# Designing a minibinder against CcmA

The surface this binder covers is a run of β-strands and connecting loops in the later part of CcmA, a cell shape determination protein from an unclassified member of the Bacillota. It offers backbone groups for hydrogen bonding and a mixture of hydrophobic and charged side chains.

Target sequence: MFRRNKELASGDRKVDTYIGKGAKVQGTLSVSGTVRVDGFVDGVMEAEKDVIIGEGGLVTASISAVNVTVAGELRGNVEASGRLEIARTGKVLGDVAIASFVVEEGAAFLGKCEMLESGARKPGAWSEPVDSDAPGASE

Starting binder, 92 residues: GKRLEITFEGGKINLKIDDEDYEKYKEIDKKEKTATILVLDKKTGKPLLFMKLDNIDDPKKKTQKAEAIISSEVFKKHKKEIDEFIKKYKKQ

Every structure and binding effect here comes from computation, without measurement, and may be mistaken.

The binder's first strand pairs with the target's backbone at Phe101 and Val103. Its sixth strand pairs along target Phe109 to Met115, and the helix that follows lies over target Ala108 and Leu110. All changes are made in the binder, and each variant is compared with the parent sequence, the best design up to that point.

## Proline in place of Phe8, leucine in place of Tyr22, valine in place of Ala68

What happens when three different strands change together? Predicted binding is greatly reduced, and no reliable complex emerges. Phe8 rests against target Met115, Leu116 and Glu117 in the parent. Proline removes both the aromatic ring and a backbone NH, making it a plausible culprit, though the other changes may contribute.

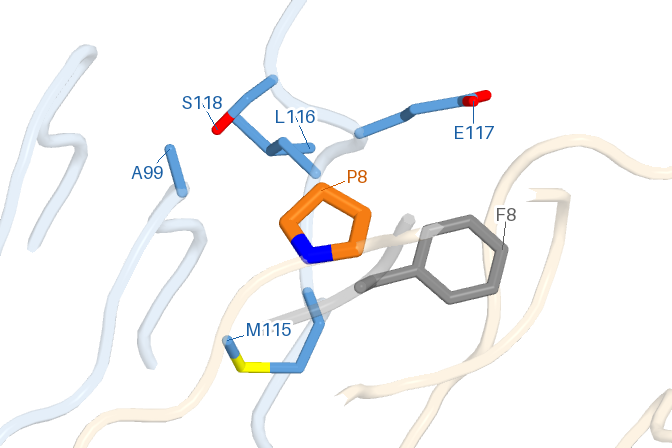
Proline (orange) in place of Phe8 (gray), overlaid on the parent's pose near target Met115, Leu116 and Glu117 (blue). Dashes in these pictures mark polar contacts in a single prediction; some don't hold up in repeat predictions, and the text doesn't count them.

## Tyrosine in place of Lys2, asparagine in place of Gly11, serine in place of Lys12

How do changes at both ends of the first strand fare? The variant falls far behind in the prediction, without a dependable placement. The parent's Lys2 lies against target Glu105 and pairs with its backbone, so tyrosine may forfeit a helpful charge attraction. Gly11 and Lys12 hardly engage the target, but could shape the binder's turn.

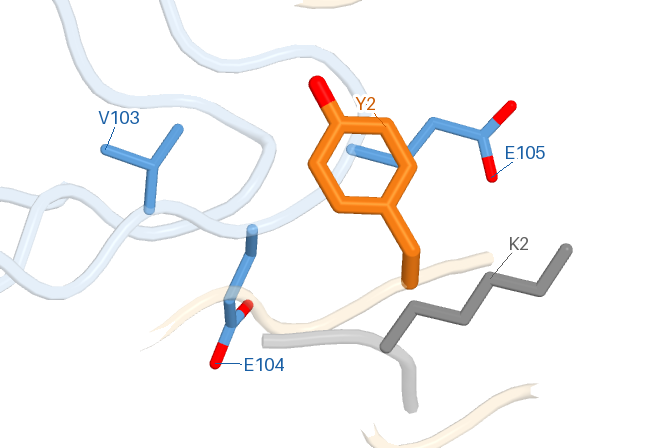
Tyrosine in place of Lys2, beside target Val103, Glu104 and Glu105.

## Serine in place of Thr63, valine in place of Ala68, phenylalanine in place of Val74

What about changing the sixth strand and the helix? This variant outperforms in silico and becomes the parent sequence. Val74 reaches target Ala108 and Leu110, whereas phenylalanine also reaches Lys91, Leu93 and Phe109. Broader hydrophobic coverage is a likely reason, although the changes arrive together and the binder shifts position.

Ser63 keeps the hydrogen bond to target Glu114, and Val68 keeps alanine's contacts. Valine at 68 is therefore unlikely to explain the earlier setback alone.

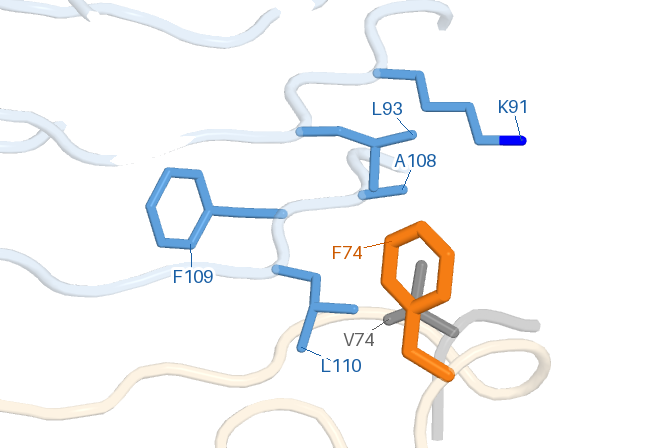
Phenylalanine in place of Val74, with target Lys91, Leu93, Ala108, Phe109 and Leu110.

## Methionine in place of Glu9, threonine in place of Ile70, tryptophan in place of Phe74

Can the helix take a larger ring alongside two strand changes? The calculation strongly disfavors the combination and leaves the binder's position uncertain. The parent's Ile70 nestles against target Val103 and Phe109, where threonine would be smaller and more polar. Tryptophan may also crowd the space that phenylalanine fills. Glu9 only grazes the target.

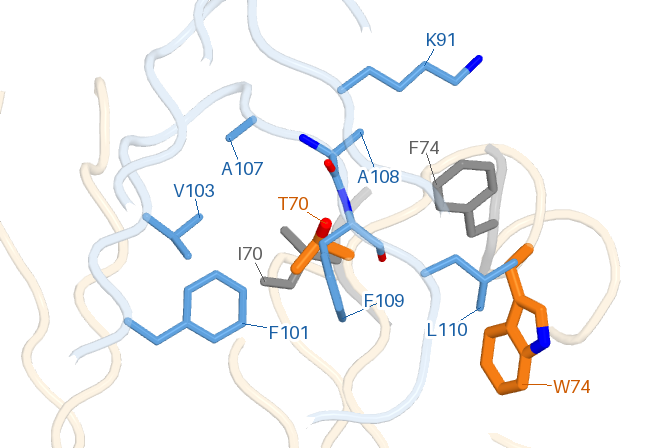
Threonine in place of Ile70 and tryptophan in place of Phe74, overlaid on the parent's pose near target Val103, Phe109 and Leu110.

## Lysine in place of Glu9, valine in place of Ala66, serine in place of Phe74

And if that helix position becomes small? These changes are predicted to weaken binding sharply, with no trustworthy complex. Serine cannot span the hydrophobic patch under Phe74. Ala66 pairs with the backbone of target Cys113, where a branched side chain might be cramped.

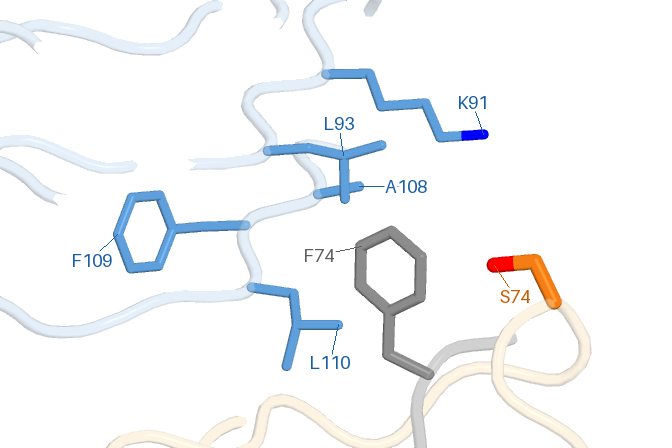
Serine in place of Phe74, overlaid on the parent's pose near target Leu93, Phe109 and Leu110.

## Leucine in place of Gln64, arginine in place of Lys65, methionine in place of Ile69

What if every change falls in the sixth strand? The variant underperforms heavily in silico and cannot be placed reliably. In the parent, Gln64 pairs with the backbone of target Met115, Lys65 lies against Glu114, and Ile69 is peripheral. Leucine could keep that pairing and arginine keeps the charge, so the contacts offer no clear explanation.

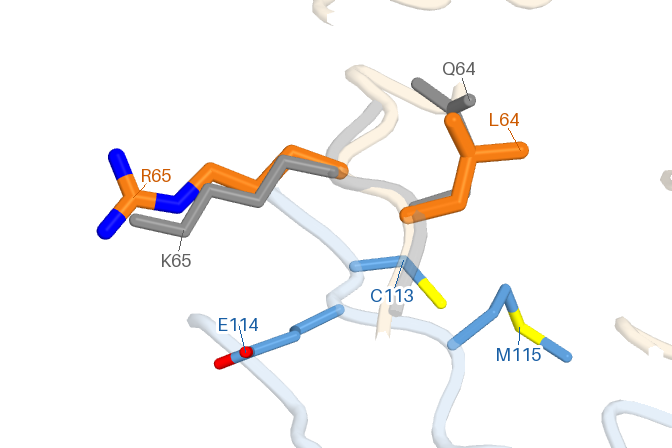
Leucine in place of Gln64 and arginine in place of Lys65, beside target Cys113, Glu114 and Met115.

## Valine in place of Lys2, histidine in place of Lys62, leucine in place of Gln64

How does a variant with two fewer loop lysines compare? It comes out far behind in the prediction, with no settled arrangement. The parent's Lys2 and Lys62 form backbone hydrogen bonds with target Glu105 and Glu117, respectively. Losing positive charge beside these acids may matter, but Leu64 is present again.

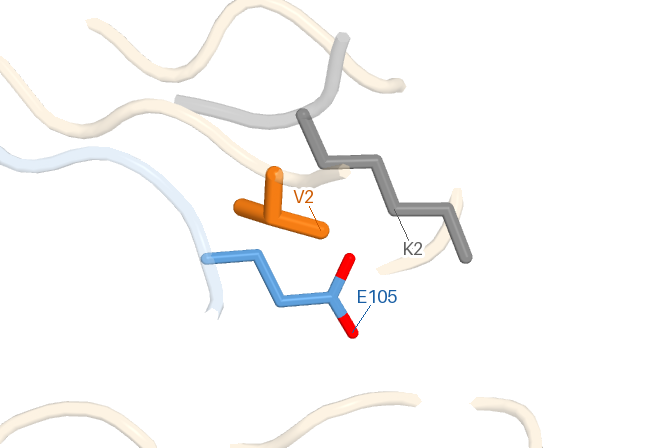
Valine in place of Lys2, overlaid on the parent's pose beside target Glu105.

## Serine in place of Thr7, tryptophan in place of Phe8, tryptophan in place of Ile13

Is there room for more bulk in the first two strands? Predicted binding is reduced, although a complex still forms in the model. Ser7 retains the contact with target Ser100, and Trp8 touches the same residues as phenylalanine. Trp13 loses isoleucine's contact with target Met115, which may account for the decline.

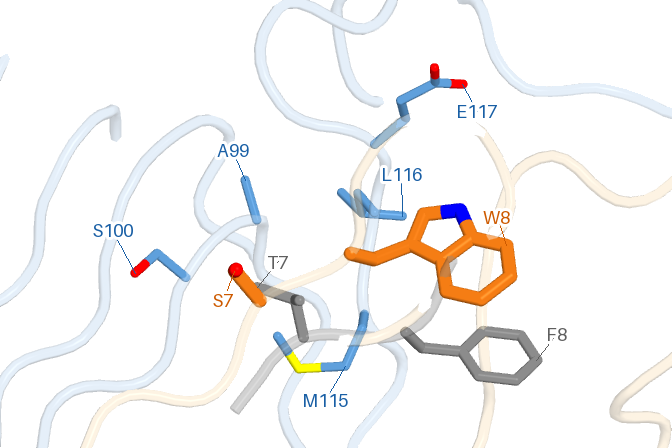
Tryptophan in place of Phe8 and serine in place of Thr7, near target Ser100, Met115, Leu116 and Glu117.

## Tyrosine in place of Lys2, asparagine in place of Val68, valine in place of Ile69

Does tyrosine at position 2 behave differently in new company? The variant is strongly disfavored by the calculation and has no dependable placement. Besides removing the charge near target Glu105, it puts a polar amide where Val68 meets target Phe109. Asparagine also suits strands less well than valine.

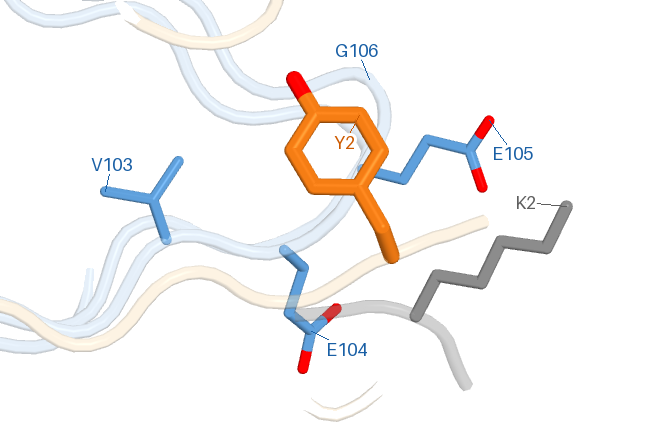
Tyrosine in place of Lys2, overlaid on the parent's pose near target Val103 to Gly106.

## Tryptophan in place of Glu5, leucine in place of Gln64, methionine in place of Ile70

What comes of hydrophobic replacements in the first and sixth strands? Predicted binding drops steeply, and the complex is unresolved. The parent's Glu5 hydrogen-bonds to target Ser100, a role tryptophan is unlikely to copy. Flexible methionine may fit target Val103 and Phe109 less snugly than isoleucine, and Leu64 remains a suspect.

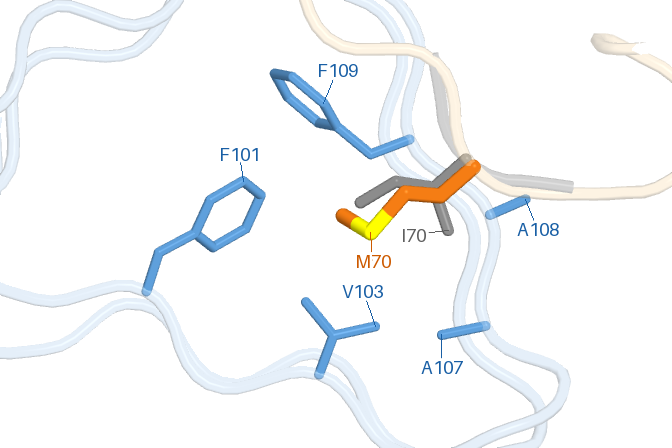
Methionine in place of Ile70, near target Phe101, Val103 and Phe109.

## Leucine in place of Lys62, alanine in place of Ser63, tyrosine in place of Glu67

Can the sixth strand and its preceding loop become less polar? The variant underperforms by a wide margin in silico, with no reliable complex. Alanine lacks a hydroxyl for hydrogen bonding to target Glu114, and leucine removes the charge near target Glu117. Glu67 makes little contact in the parent.

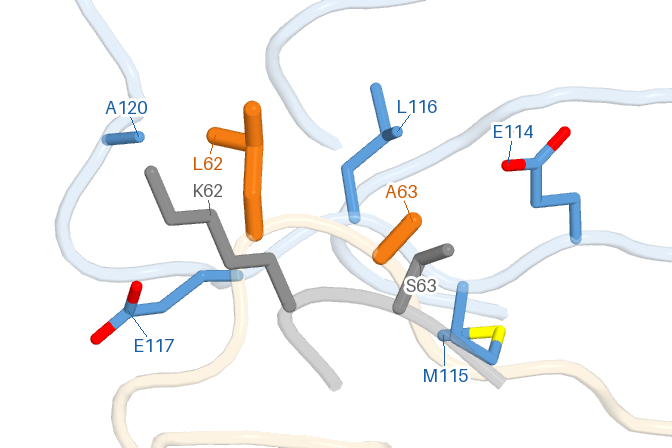
Leucine in place of Lys62 and alanine in place of Ser63, beside target Glu114 to Glu117.

## Leucine in place of Gly10, valine in place of Glu67, methionine in place of Ile70

What if a loop glycine changes along with the sixth strand? The combination is predicted to weaken binding greatly, and its placement is uncertain. Gly10 makes a backbone hydrogen bond to target Glu117, perhaps in a conformation that leucine resists. Met70 recurs, and valine removes an acid near target Lys112.

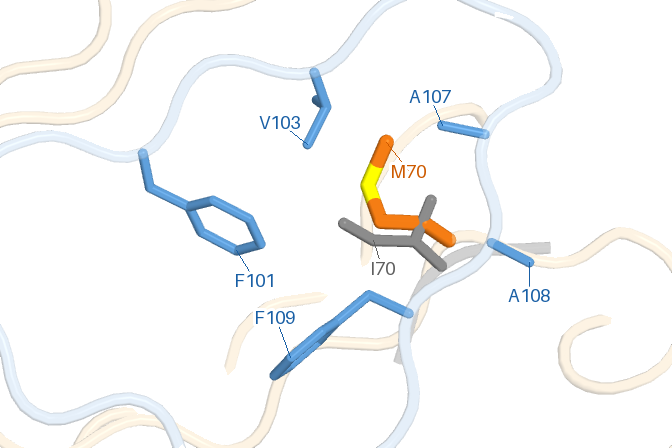
Methionine in place of Ile70, with target Phe101, Val103, Ala108 and Phe109.

## Leucine in place of Phe8, asparagine in place of Gln64, phenylalanine in place of Lys65

How does losing a ring on one strand and gaining one on another turn out? The variant lands far behind in the prediction, lacking a credible complex. Leu8 may cover target Met115 to Glu117 less fully, and Phe65 removes a positive charge beside target Glu114. The shorter amide at 64 cannot be judged separately.

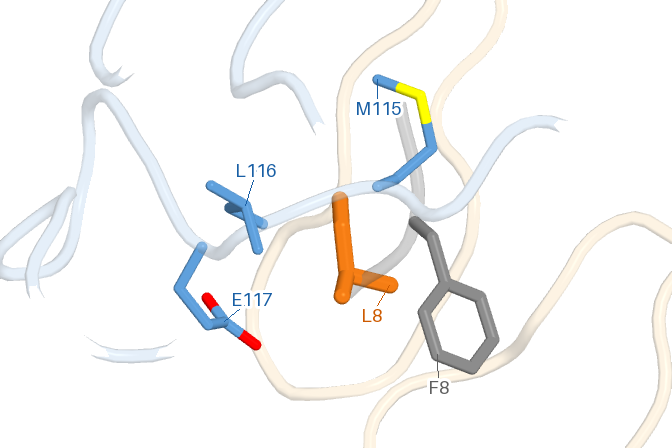
Leucine in place of Phe8, near target Met115, Leu116 and Glu117.

## Isoleucine in place of Leu4, aspartate in place of Glu67, glutamine in place of Tyr89

What do two conservative strand changes and one in the helix achieve? Predicted binding is improved, and all three pass into the parent sequence. Ile4 keeps the backbone pairing with target Val103 but loses leucine's packing there. Asp67, like glutamate, only brushes target Gly111 and Lys112, and position 89 has no lasting contact.

Binder Arg3 gains a salt bridge to target Glu85. That bridge or isoleucine's preference for strands might help, but the cause is unclear.

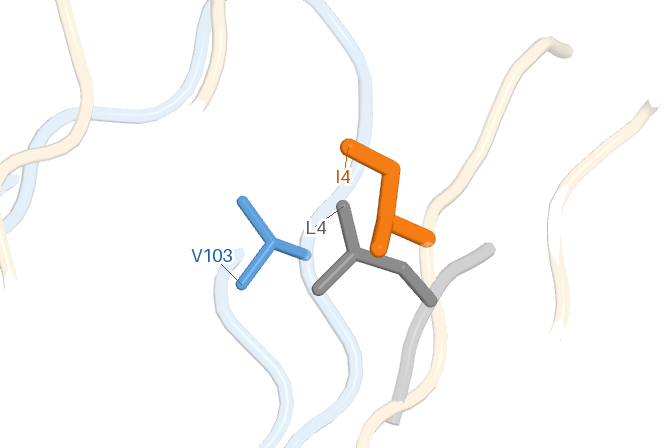
Isoleucine in place of Leu4, beside target Val103.

## Asparagine in place of Asp18, threonine in place of Ser63, glycine in place of Ser71

What follows from restoring threonine and changing two loops? The calculation strongly favors this variant, which becomes the parent sequence. Thr63 keeps serine's contacts with target Glu114 and Leu116, Gly71 largely gives up packing on target Ala108, and position 18 stays out of steady contact.

The binder shifts, so that its Lys2 adds a hydrogen bond to target Glu105 and its Leu48 meets the same residue. Meanwhile, binder Ile6 and Phe8 lose contact with target Met115 and Leu116, respectively. Glycine may let the binder settle differently, but no single change can take the credit.

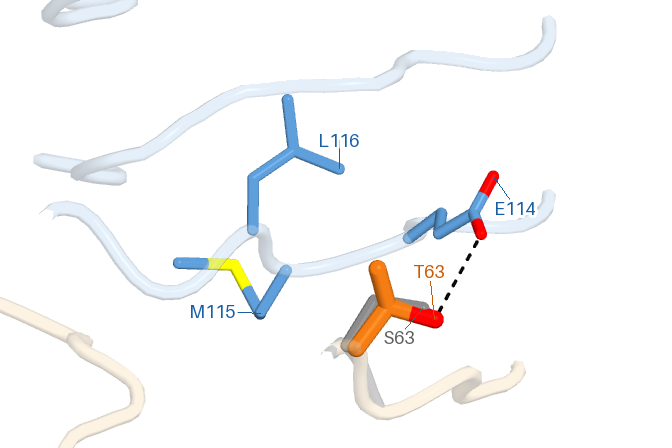
Threonine in place of Ser63, with the earlier binder overlaid on the new pose beside target Glu114, Met115 and Leu116.

## Leucine in place of Tyr22, leucine in place of Tyr25, tyrosine in place of His78

What about changes in the third strand and further along the helix? The variant is disfavored by the calculation, so the parent stays. Positions 22 and 25 have no lasting target contact, and Tyr78 only skims target Leu110, as histidine does. Binder Ile6 and Ile70 gain packing, but Lys2 loses its added hydrogen bond to target Glu105. The effect may be indirect, through the binder's fold.

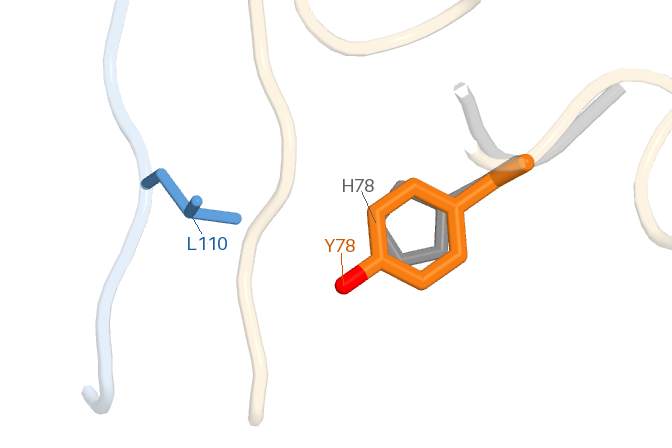
Tyrosine in place of His78, near target Leu110.

## What the predictions favor on this surface

The best design carries Ile4, Asn18, Asp67, Val68, Gly71, Phe74 and Gln89, with its original Thr63 restored. It comes out far ahead of the start in the prediction, with a confidently modelled interface.

Final binder: GKRIEITFEGGKINLKINDEDYEKYKEIDKKEKTATILVLDKKTGKPLLFMKLDNIDDPKKKTQKADVIIGSEFFKKHKKEIDEFIKKQKKQ

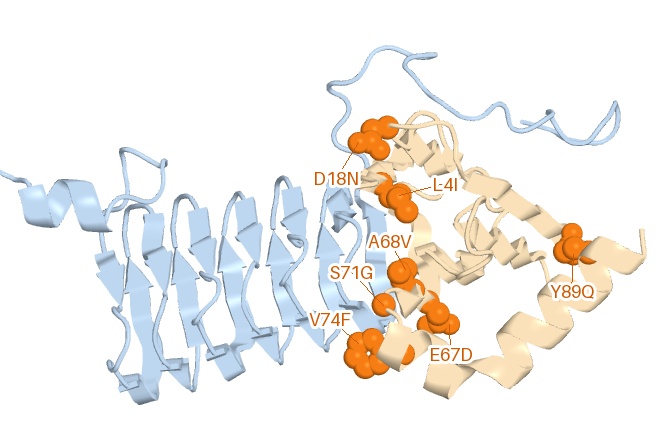
The final complex, with the target pale blue, the binder pale orange and side chains that differ from the start as orange spheres.

The predictions favor a binder that pairs backbone with two target strands, using positions 4 and 6 for one and 64, 66, 68 and 70 for the other. Hydrophobic side chains fill in around this pairing. Binder Phe8 and Ile13 meet target Met115, Val68 and Ile70 meet target Phe109, and Phe74 spreads across the patch around target Leu93 and Leu110.

Around the edges, the favored design matches polarity. It has lysines at 2, 62 and 65 near target glutamates, a hydroxyl at 63 for target Glu114, and salt bridges from Asp67 and Glu73 to target Lys112 and Lys91. Glycines sit in the loops at 10 and 71.

The calculation disfavors variants that remove those lysines, replace Phe8, Gln64 or Ile70, make position 68 polar, or put tryptophan at 13 or 74 or serine at 74. Because every change comes with others, these are combinations to avoid, and the role of each residue remains an inference.